# Substitutions in a minibinder against an archaeal Toprim domain-containing protein

A tyrosine on a loop between helices is the most distinctive residue of this site on the Toprim domain-containing protein of a Candidatus Jordarchaeia archaeon. Leucines and charged side chains line the neighbouring helices. All structures and effects described here are predictions from a structural model and have not been verified by measurement.

Target sequence: MPCNNLYEELEQFISKLRTISENGTPIVVEGYKDERSLRELGVRGKILRVSGRKLIEVAEELANYEDFLILTDFDRKGQDMALRLLEYLDYHKAELTLSFRRRFKNLTSKVTCAIEGLASSYFTLQNQNNENMEFKVEKFF

Starting minibinder, 78 residues: NPLEAILEILKANPSPVAKRLRRQLKKVEGMDPESKEAKAQLAKFIFEMTSSDGFSDEEVKEIRKILKELIEEIKEQQ

In silico complex, binder last:
């Protein structure tokens, strides 16, 4: 059976990232490859990278915004990094981060996807979905 | 009182994570609410509670609402 529910869940995840970014909300990722993955998916707004910076410096920049999304990986290291940033920040501003991470933690385990692999995983599922459509058309010959 | 309401929700939840977080939240009660240590412990509490499978969405929503009230109460005492 094709993974239509998984593809749809991933599309909703990516669509929400695009909307968050279009609204001017900064998205925090670990490194360059994570940012590249989001850019390939059409995330156009502010992305902050943690790699090569002190966490306090990232947190100070985030403090200038009304809202933010800390989108580090959902493994133990990425969760700890998110917590460390939140410890520097006003946690009443953390609602988007907390809700987003809670909602999508199970999706990332299903696609075995670090943020750096998000675009690749999406395009793979998209191609599988298109091949299933083509296969169904061929069957009617 | 908001803190007592949160502690009762945690006490009613049988999961090991709820028991641990209840003990953690009690320690915050004894701290200066404006200290960096208290703020870090509250951030840790909220993050761990929200990230855990041990709480329902309804529990998470209610605890976060009550926690906002607790924080407002602490600010008013300053």
């Amino acid at each position: 059976m094709p993974c239509n529910n998984l593809y749809e869940e991933l599309e909703q995840f990516i669509s929400k990232l695009r909307t968050i970014s279009e609204n001017g909300t900064p998205i925090v990722v670990e490194g360059y490859k994570d940012e590249r993955s989001l850019r390939e998916l059409g995330v156009r707004g502010k992305i902050l990278r943690v790699s090569g910076r002190k966490l306090i410096e990232v947190a100070e920049e985030l403090a200038n915004y009304e809202d933010f999304l800390i989108l580090t990986d959902f493994d133990r290291k990425g969760q700890d990094m998110a917590l460390r940033l939140l410890e520097y920040l006003d946690y009443h501003k953390a609602e988007l981060t907390l809700s987003f991470r809670r909602r999508f933690k199970n999706l990332t385990s299903k696609v075995t996807c670090a943020i750096e692999g998000l675009a690749s995983s999406y395009f793979t599922l998209q191609n599988q979905n298109n091949e299933n459509m083509e296969f169904k058309v061929e069957k009617f010959f | 009182n908001p803190l007592e309401a949160i502690l009762e929700i945690l006490k009613a939840n049988p999961s090991p994570v709820a028991k641990r977080l209840r003990r953690q939240l009690k320690k915050v009660e004894g701290m200066d609410p404006e200290s960096k240590e208290a703020k870090a412990q509250l951030a840790k509490f909220i993050f761990e509670m929200t990230s855990s499978d041990g709480f329902s969405d309804e529990e998470v929503k209610e605890i976060r609402k009550i926690l906002k009230e607790l924080i407002e109460e602490i600010k008013e005492q300053q």

The binder meets the target through helices 3 and 4 and the loop joining them. On helix 3, F47 lies against target Q79, A82, L83 and L86. The loop backbone hydrogen-bonds to target R102, while on helix 4, D57 and R64 form salt bridges with target R102 and E95. Each mutant is built on the running best, initially this design, and compared with it. Substitutions always refer to the binder.

## F47->Y and I71->Q

These substitutions yield a binder predicted to grip the target less firmly than the running best. Y47 keeps the phenylalanine's contacts, reaches target L98 and hydrogen-bonds to the backbone of Q79. On helix 4, Q71 rests against target H92, whereas isoleucine touched Y91. Both changes add polarity, which can be costly to bury, but their effects cannot be separated.

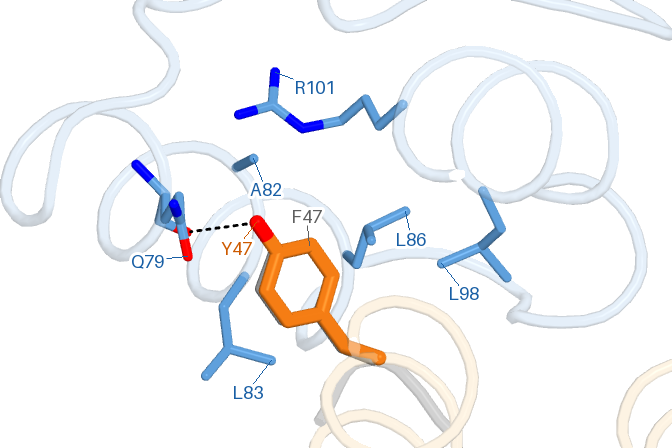
F47->Y beside target Q79, A82, L83, L86, L98 and R101, with the old side chain gray, the new one orange and target residues blue. Dashes in these pictures mark polar contacts in a single prediction; the text goes by what most predictions agree on, which may be fewer bonds.

## A40->D and F47->V

This mutant shows greatly reduced predicted binding, and the model cannot place it reliably. Valine is probably too short to cover the surface under F47, and aspartate brings a like charge to a helix 3 position that grazed target E87.

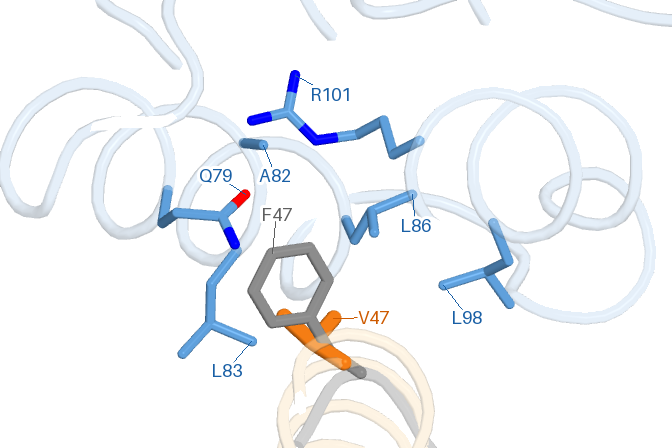
F47->V laid onto the earlier pose, with target Q79, A82, L83, L86, L98 and R101.

## A40->L and S56->N

This pair likely disfavors complex formation. L40 makes fuller contact with target E87 than alanine did, but binder A43 loses its own contact there, so one may simply replace the other. In the loop, N56 only brushes target R102, as serine did.

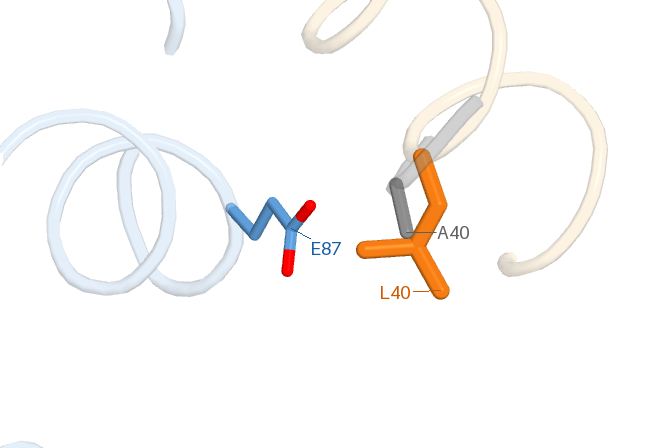
A40->L next to target E87.

## F47->M and S52->W

The binder with these substitutions should bind far less avidly than the running best. No reliable binding geometry emerges. Methionine replaces a flat, rigid ring with a flexible chain, while tryptophan adds bulk where the loop backbone bonded to target R102. Either could be responsible.

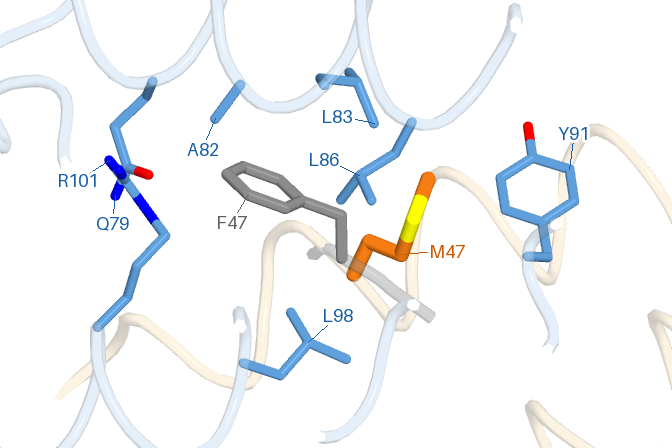
F47->M with target Q79, A82, L83, L86, Y91, L98 and R101.

## K36->R and I71->A

This mutant is predicted to bind more strongly and becomes the running best. Position 36, on helix 3, makes no lasting target contact as either lysine or arginine. A71 touches target H92 instead of Y91. Binder F47 gains target L98, and the L67 backbone bonds to Y91, although I46 loses that tyrosine. The smaller residue may let helix 4 settle differently, but neither substitution is tested alone.

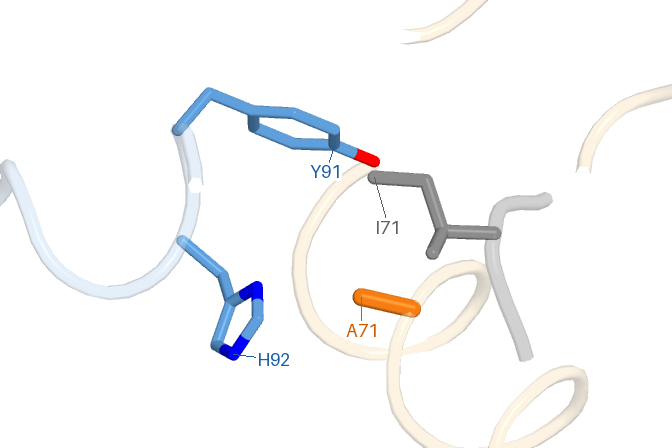
I71->A beside target Y91 and H92.

## T50->V, S51->Q and K68->R

With these substitutions, predicted binding gets worse. Near the end of helix 3, Q51 hydrogen-bonds to target Q79 and R101, where serine made only glancing contacts. On helix 4, R68 reaches target H92, whereas lysine had no steady partner. However, V50 loses threonine's close contact with target L98 and its backbone bond to R102, and binder R64 releases target S99. These losses may outweigh the gains.

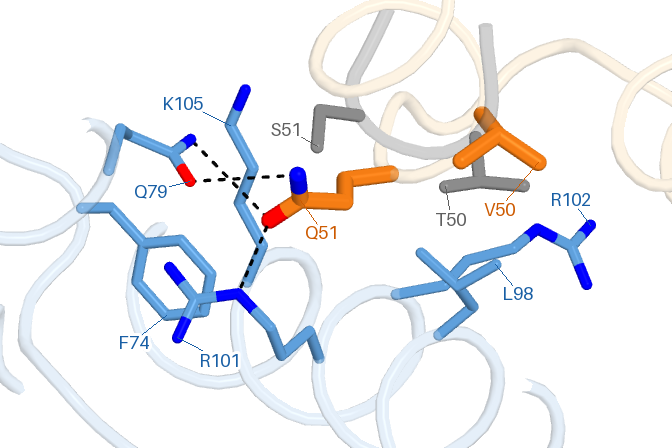
S51->Q and T50->V with target F74, Q79, L98, R101, R102 and K105.

## A43->D, I46->V and R64->N

This combination yields a binder expected to hold the target much less firmly. D43, on helix 3, places a negative charge near target L83, L86 and E87, a poor setting for a carboxylate. V46 retains target L98 and adds Y91. N64 bonds to Y91 but gives up arginine's salt bridge to target E95 and hydrogen bond to S99. The altered charges are plausible causes.

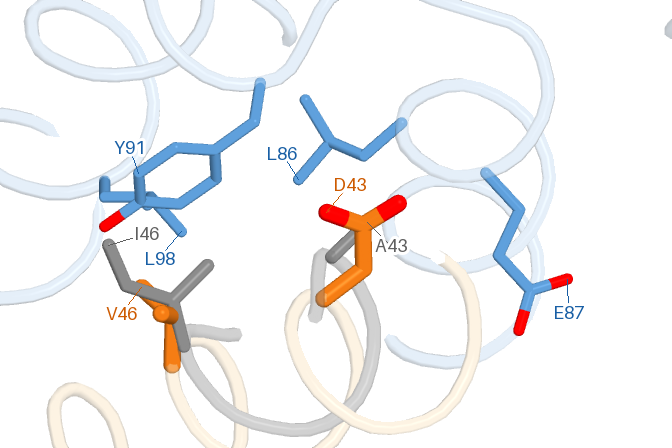
A43->D and I46->V with target L86, E87, Y91 and L98.

## A40->V, T50->V and L67->W

This mutant shows sharply reduced binding in the model. On helix 4, W67 spreads over target Y91, A94 and L98, where leucine offered only a backbone hydrogen bond to Y91. Yet V40 meets Y91 instead of E87, V50 loses the backbone bond to target R102, and F47 leaves Q79. Helix 3 appears to shift unfavorably.

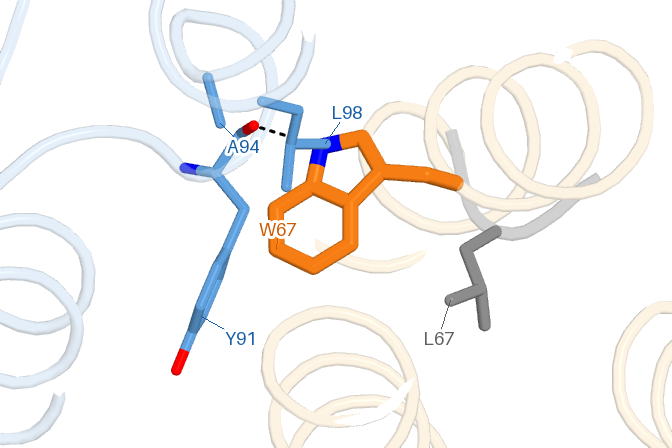
L67->W with target Y91, A94 and L98, the old binder laid onto the new pose.

## T50->V, S51->Q and L67->W

Together these substitutions likely favor complex formation strongly, and all are carried forward. W67 again covers target Y91, A94 and L98, a largely nonpolar surface suited to a broad ring, and bonds to the Y91 backbone. Q51 reaches target Q79 and R101, which serine could not bond to. This time V50 preserves both the L98 contact and the backbone bond to R102, while F47 extends to target T97 and R101.

Each of these substitutions has already appeared in a mutant predicted to bind more weakly. They may therefore depend on one another, or K68->R and A40->V may have masked their benefit.

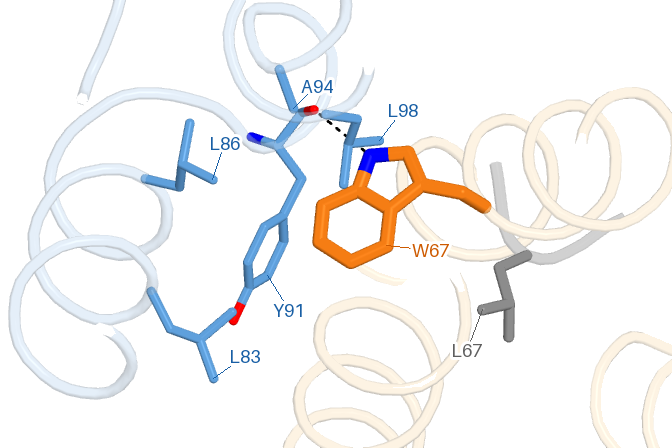
L67->W with target L83, L86, Y91, A94 and L98, the old binder laid onto the new pose.

## R64->Q

The binder with R64->Q should bind less avidly than the running best. The shorter, neutral glutamine only skims target E95, L98 and S99, and the salt bridge to E95 disappears. Binder V50 also loses its hold on target R102. This isolated change suggests that arginine's charge and reach both help here.

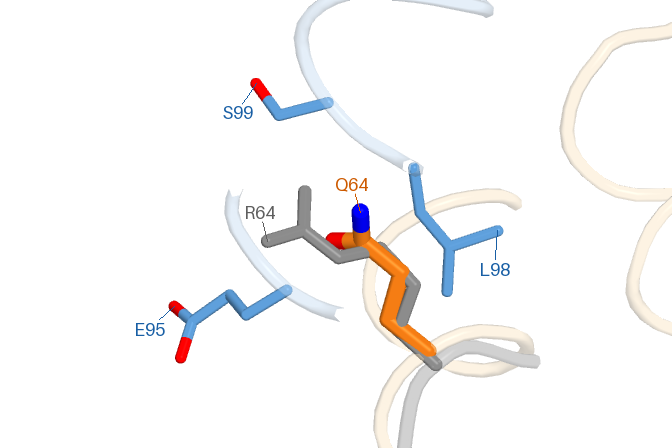
R64->Q beside target E95, L98 and S99.

## K44->L and A71->N

This mutant is computed to bind far more weakly, with no dependable placement on the target. K44, on helix 3, lay against target L83 and paired with D80, despite the nearby positive charge of R76. Leucine cannot form that salt bridge. Asparagine, meanwhile, adds polar bulk where A71 fitted against target Y91 and H92. Either change could disturb the complex.

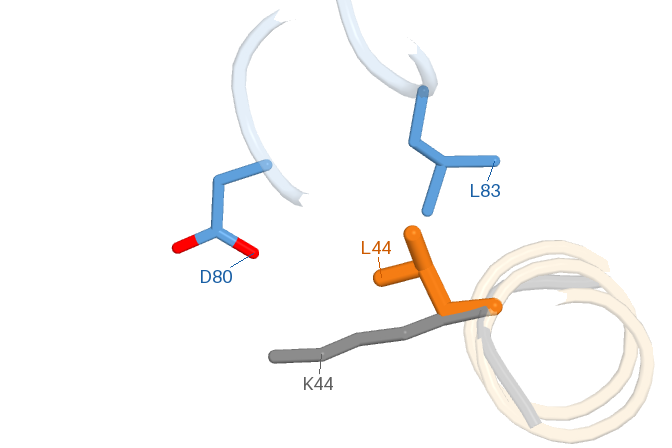
K44->L laid onto the earlier pose, with target D80 and L83.

## I74->V

With I74->V, predicted binding gets better, and this mutant becomes the running best. Late in helix 4, valine keeps isoleucine's contact with target Y91 and adds D90. Elsewhere, binder R36 forms a salt bridge with D90, Q51 meets target F74 and R64 lies against L98, although some contacts, including E72 with target H92, are lost. Removing a methylene group may allow a closer fit to the target loop.

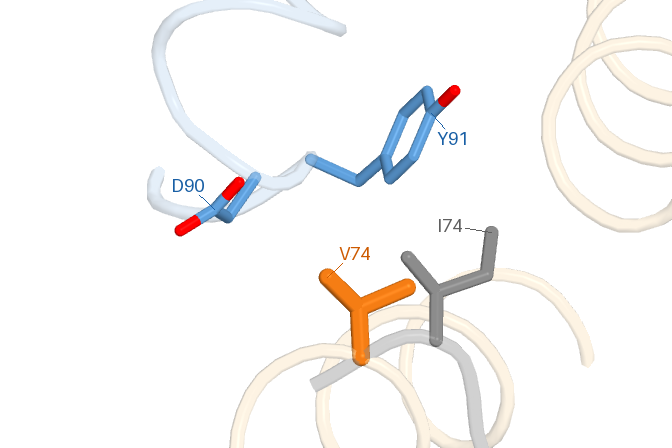
I74->V beside target D90 and Y91.

## S52->G, R64->M and V74->F

These substitutions yield a binder predicted to grip the target far less firmly. M64 still rests against target E95 and L98 but cannot form a salt bridge. G52 loses the backbone bond to target R102, perhaps because glycine loosens the loop. Binder F74 touches D90 and Y91 just as valine did, so its bulk brings no new partner.

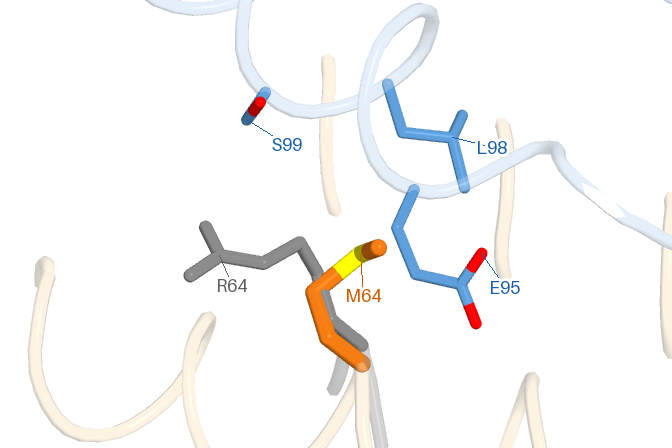
R64->M with target E95, L98 and S99.

## F47->L

The F47->L mutant shows greatly reduced predicted binding. Leucine retains target A82, L83 and L86 but falls short of Q79, L98 and R101, and the salt bridge from binder R36 to target D90 also goes. Because this substitution stands alone, it suggests that hydrophobicity is insufficient: the position seems to need the ring's breadth.

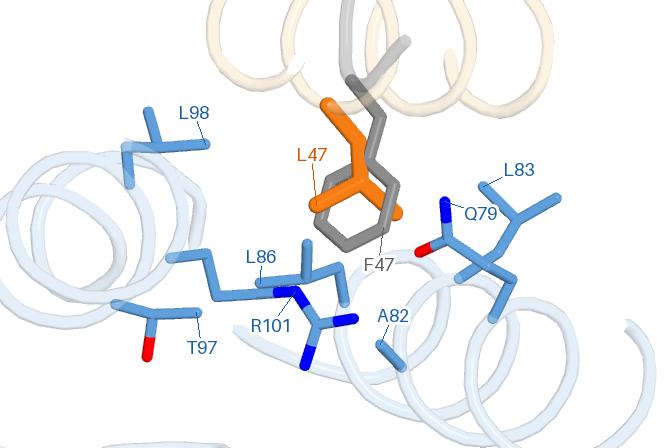
F47->L with target Q79, A82, L83, L86, T97, L98 and R101.

## R64->N and K75->N

This pair likely weakens complex formation severely. N64 loses the salt bridge to target E95 and scarcely reaches L98. Late in helix 4, N75 only brushes target H92, against which lysine rested. Binder A71 also leaves H92, and Q78 releases D90. Both asparagines seem too short to maintain the interface along this helix.

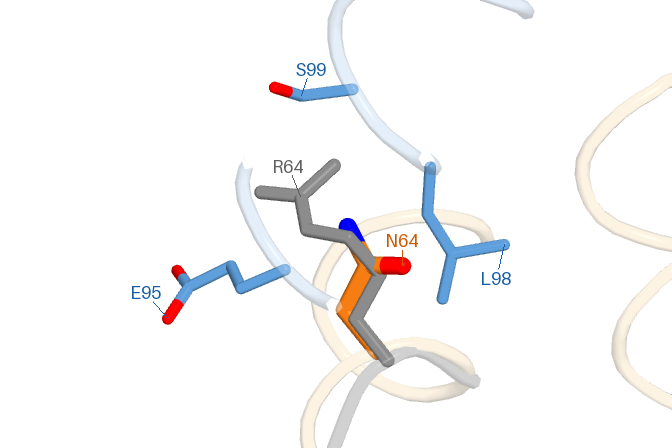
R64->N beside target E95, L98 and S99.

## A43->E

The binder with A43->E should bind much less avidly than the running best. Glutamate keeps alanine's contact with target Y91 and adds a hydrogen bond, but sits near the negatively charged E87. The R36 salt bridge to target D90 and the V50 contact with L98 are lost. Repulsion probably outweighs the new bond, consistent with the earlier mutant containing A43->D.

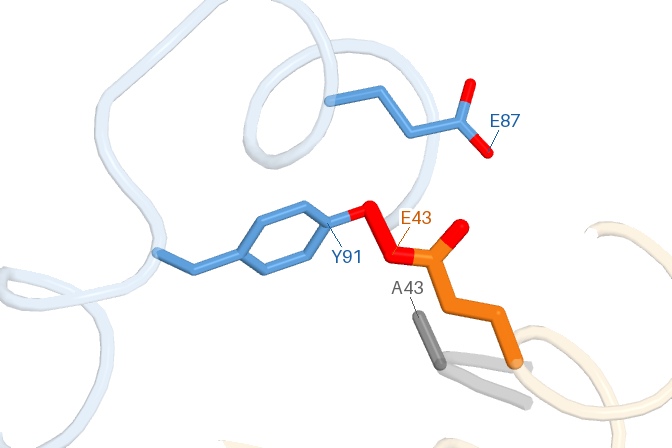
A43->E beside target E87 and Y91.

## The final design

The best design overall carries K36->R, T50->V, S51->Q, L67->W, I71->A and I74->V. It is predicted to bind far better than the starting design, with a confidently modelled interface.

Final sequence: NPLEAILEILKANPSPVAKRLRRQLKKVEGMDPESREAKAQLAKFIFEMVQSDGFSDEEVKEIRKIWKELAEEVKEQQ

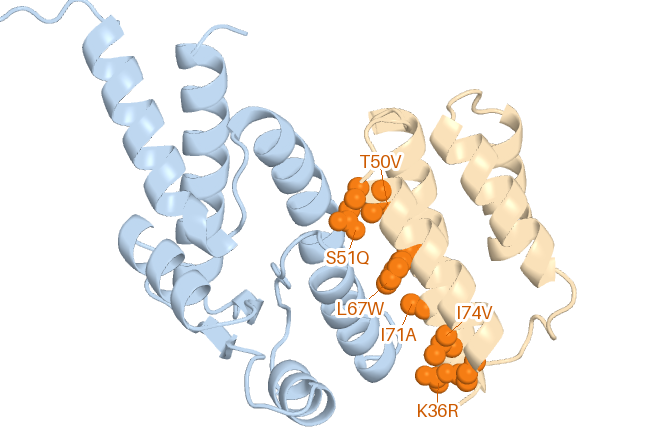
The final complex, with the target pale blue, the binder pale orange and side chains that differ from the start as orange spheres.

## What the target wants from a binder

The predictions favor an aromatic centre: binder F47 spanning the target surface from Q79 and L83 to L98, and W67 covering L86, Y91, A94 and L98. Around it, they favor small nonpolar residues at binder positions 43, 71 and 74, facing the target's Y91 loop.

Polar anchors border this centre. Binder R64 pairs with target E95, R36 with D90 and D57 with R102, while Q51 bonds to Q79 and the backbone at positions 50, 52 and 55 holds R102. Of these, only R64 is tested by a single substitution, and V50, Q51 and W67 are supported only as a set.

The predictions argue against a nonaromatic residue at binder position 47, an acidic one at 43 and a neutral one at 64. Less certainly, because those changes came in combinations, they discourage tyrosine at 47, enlarging A40, A71 or V74, and replacing K44, S52 or K75.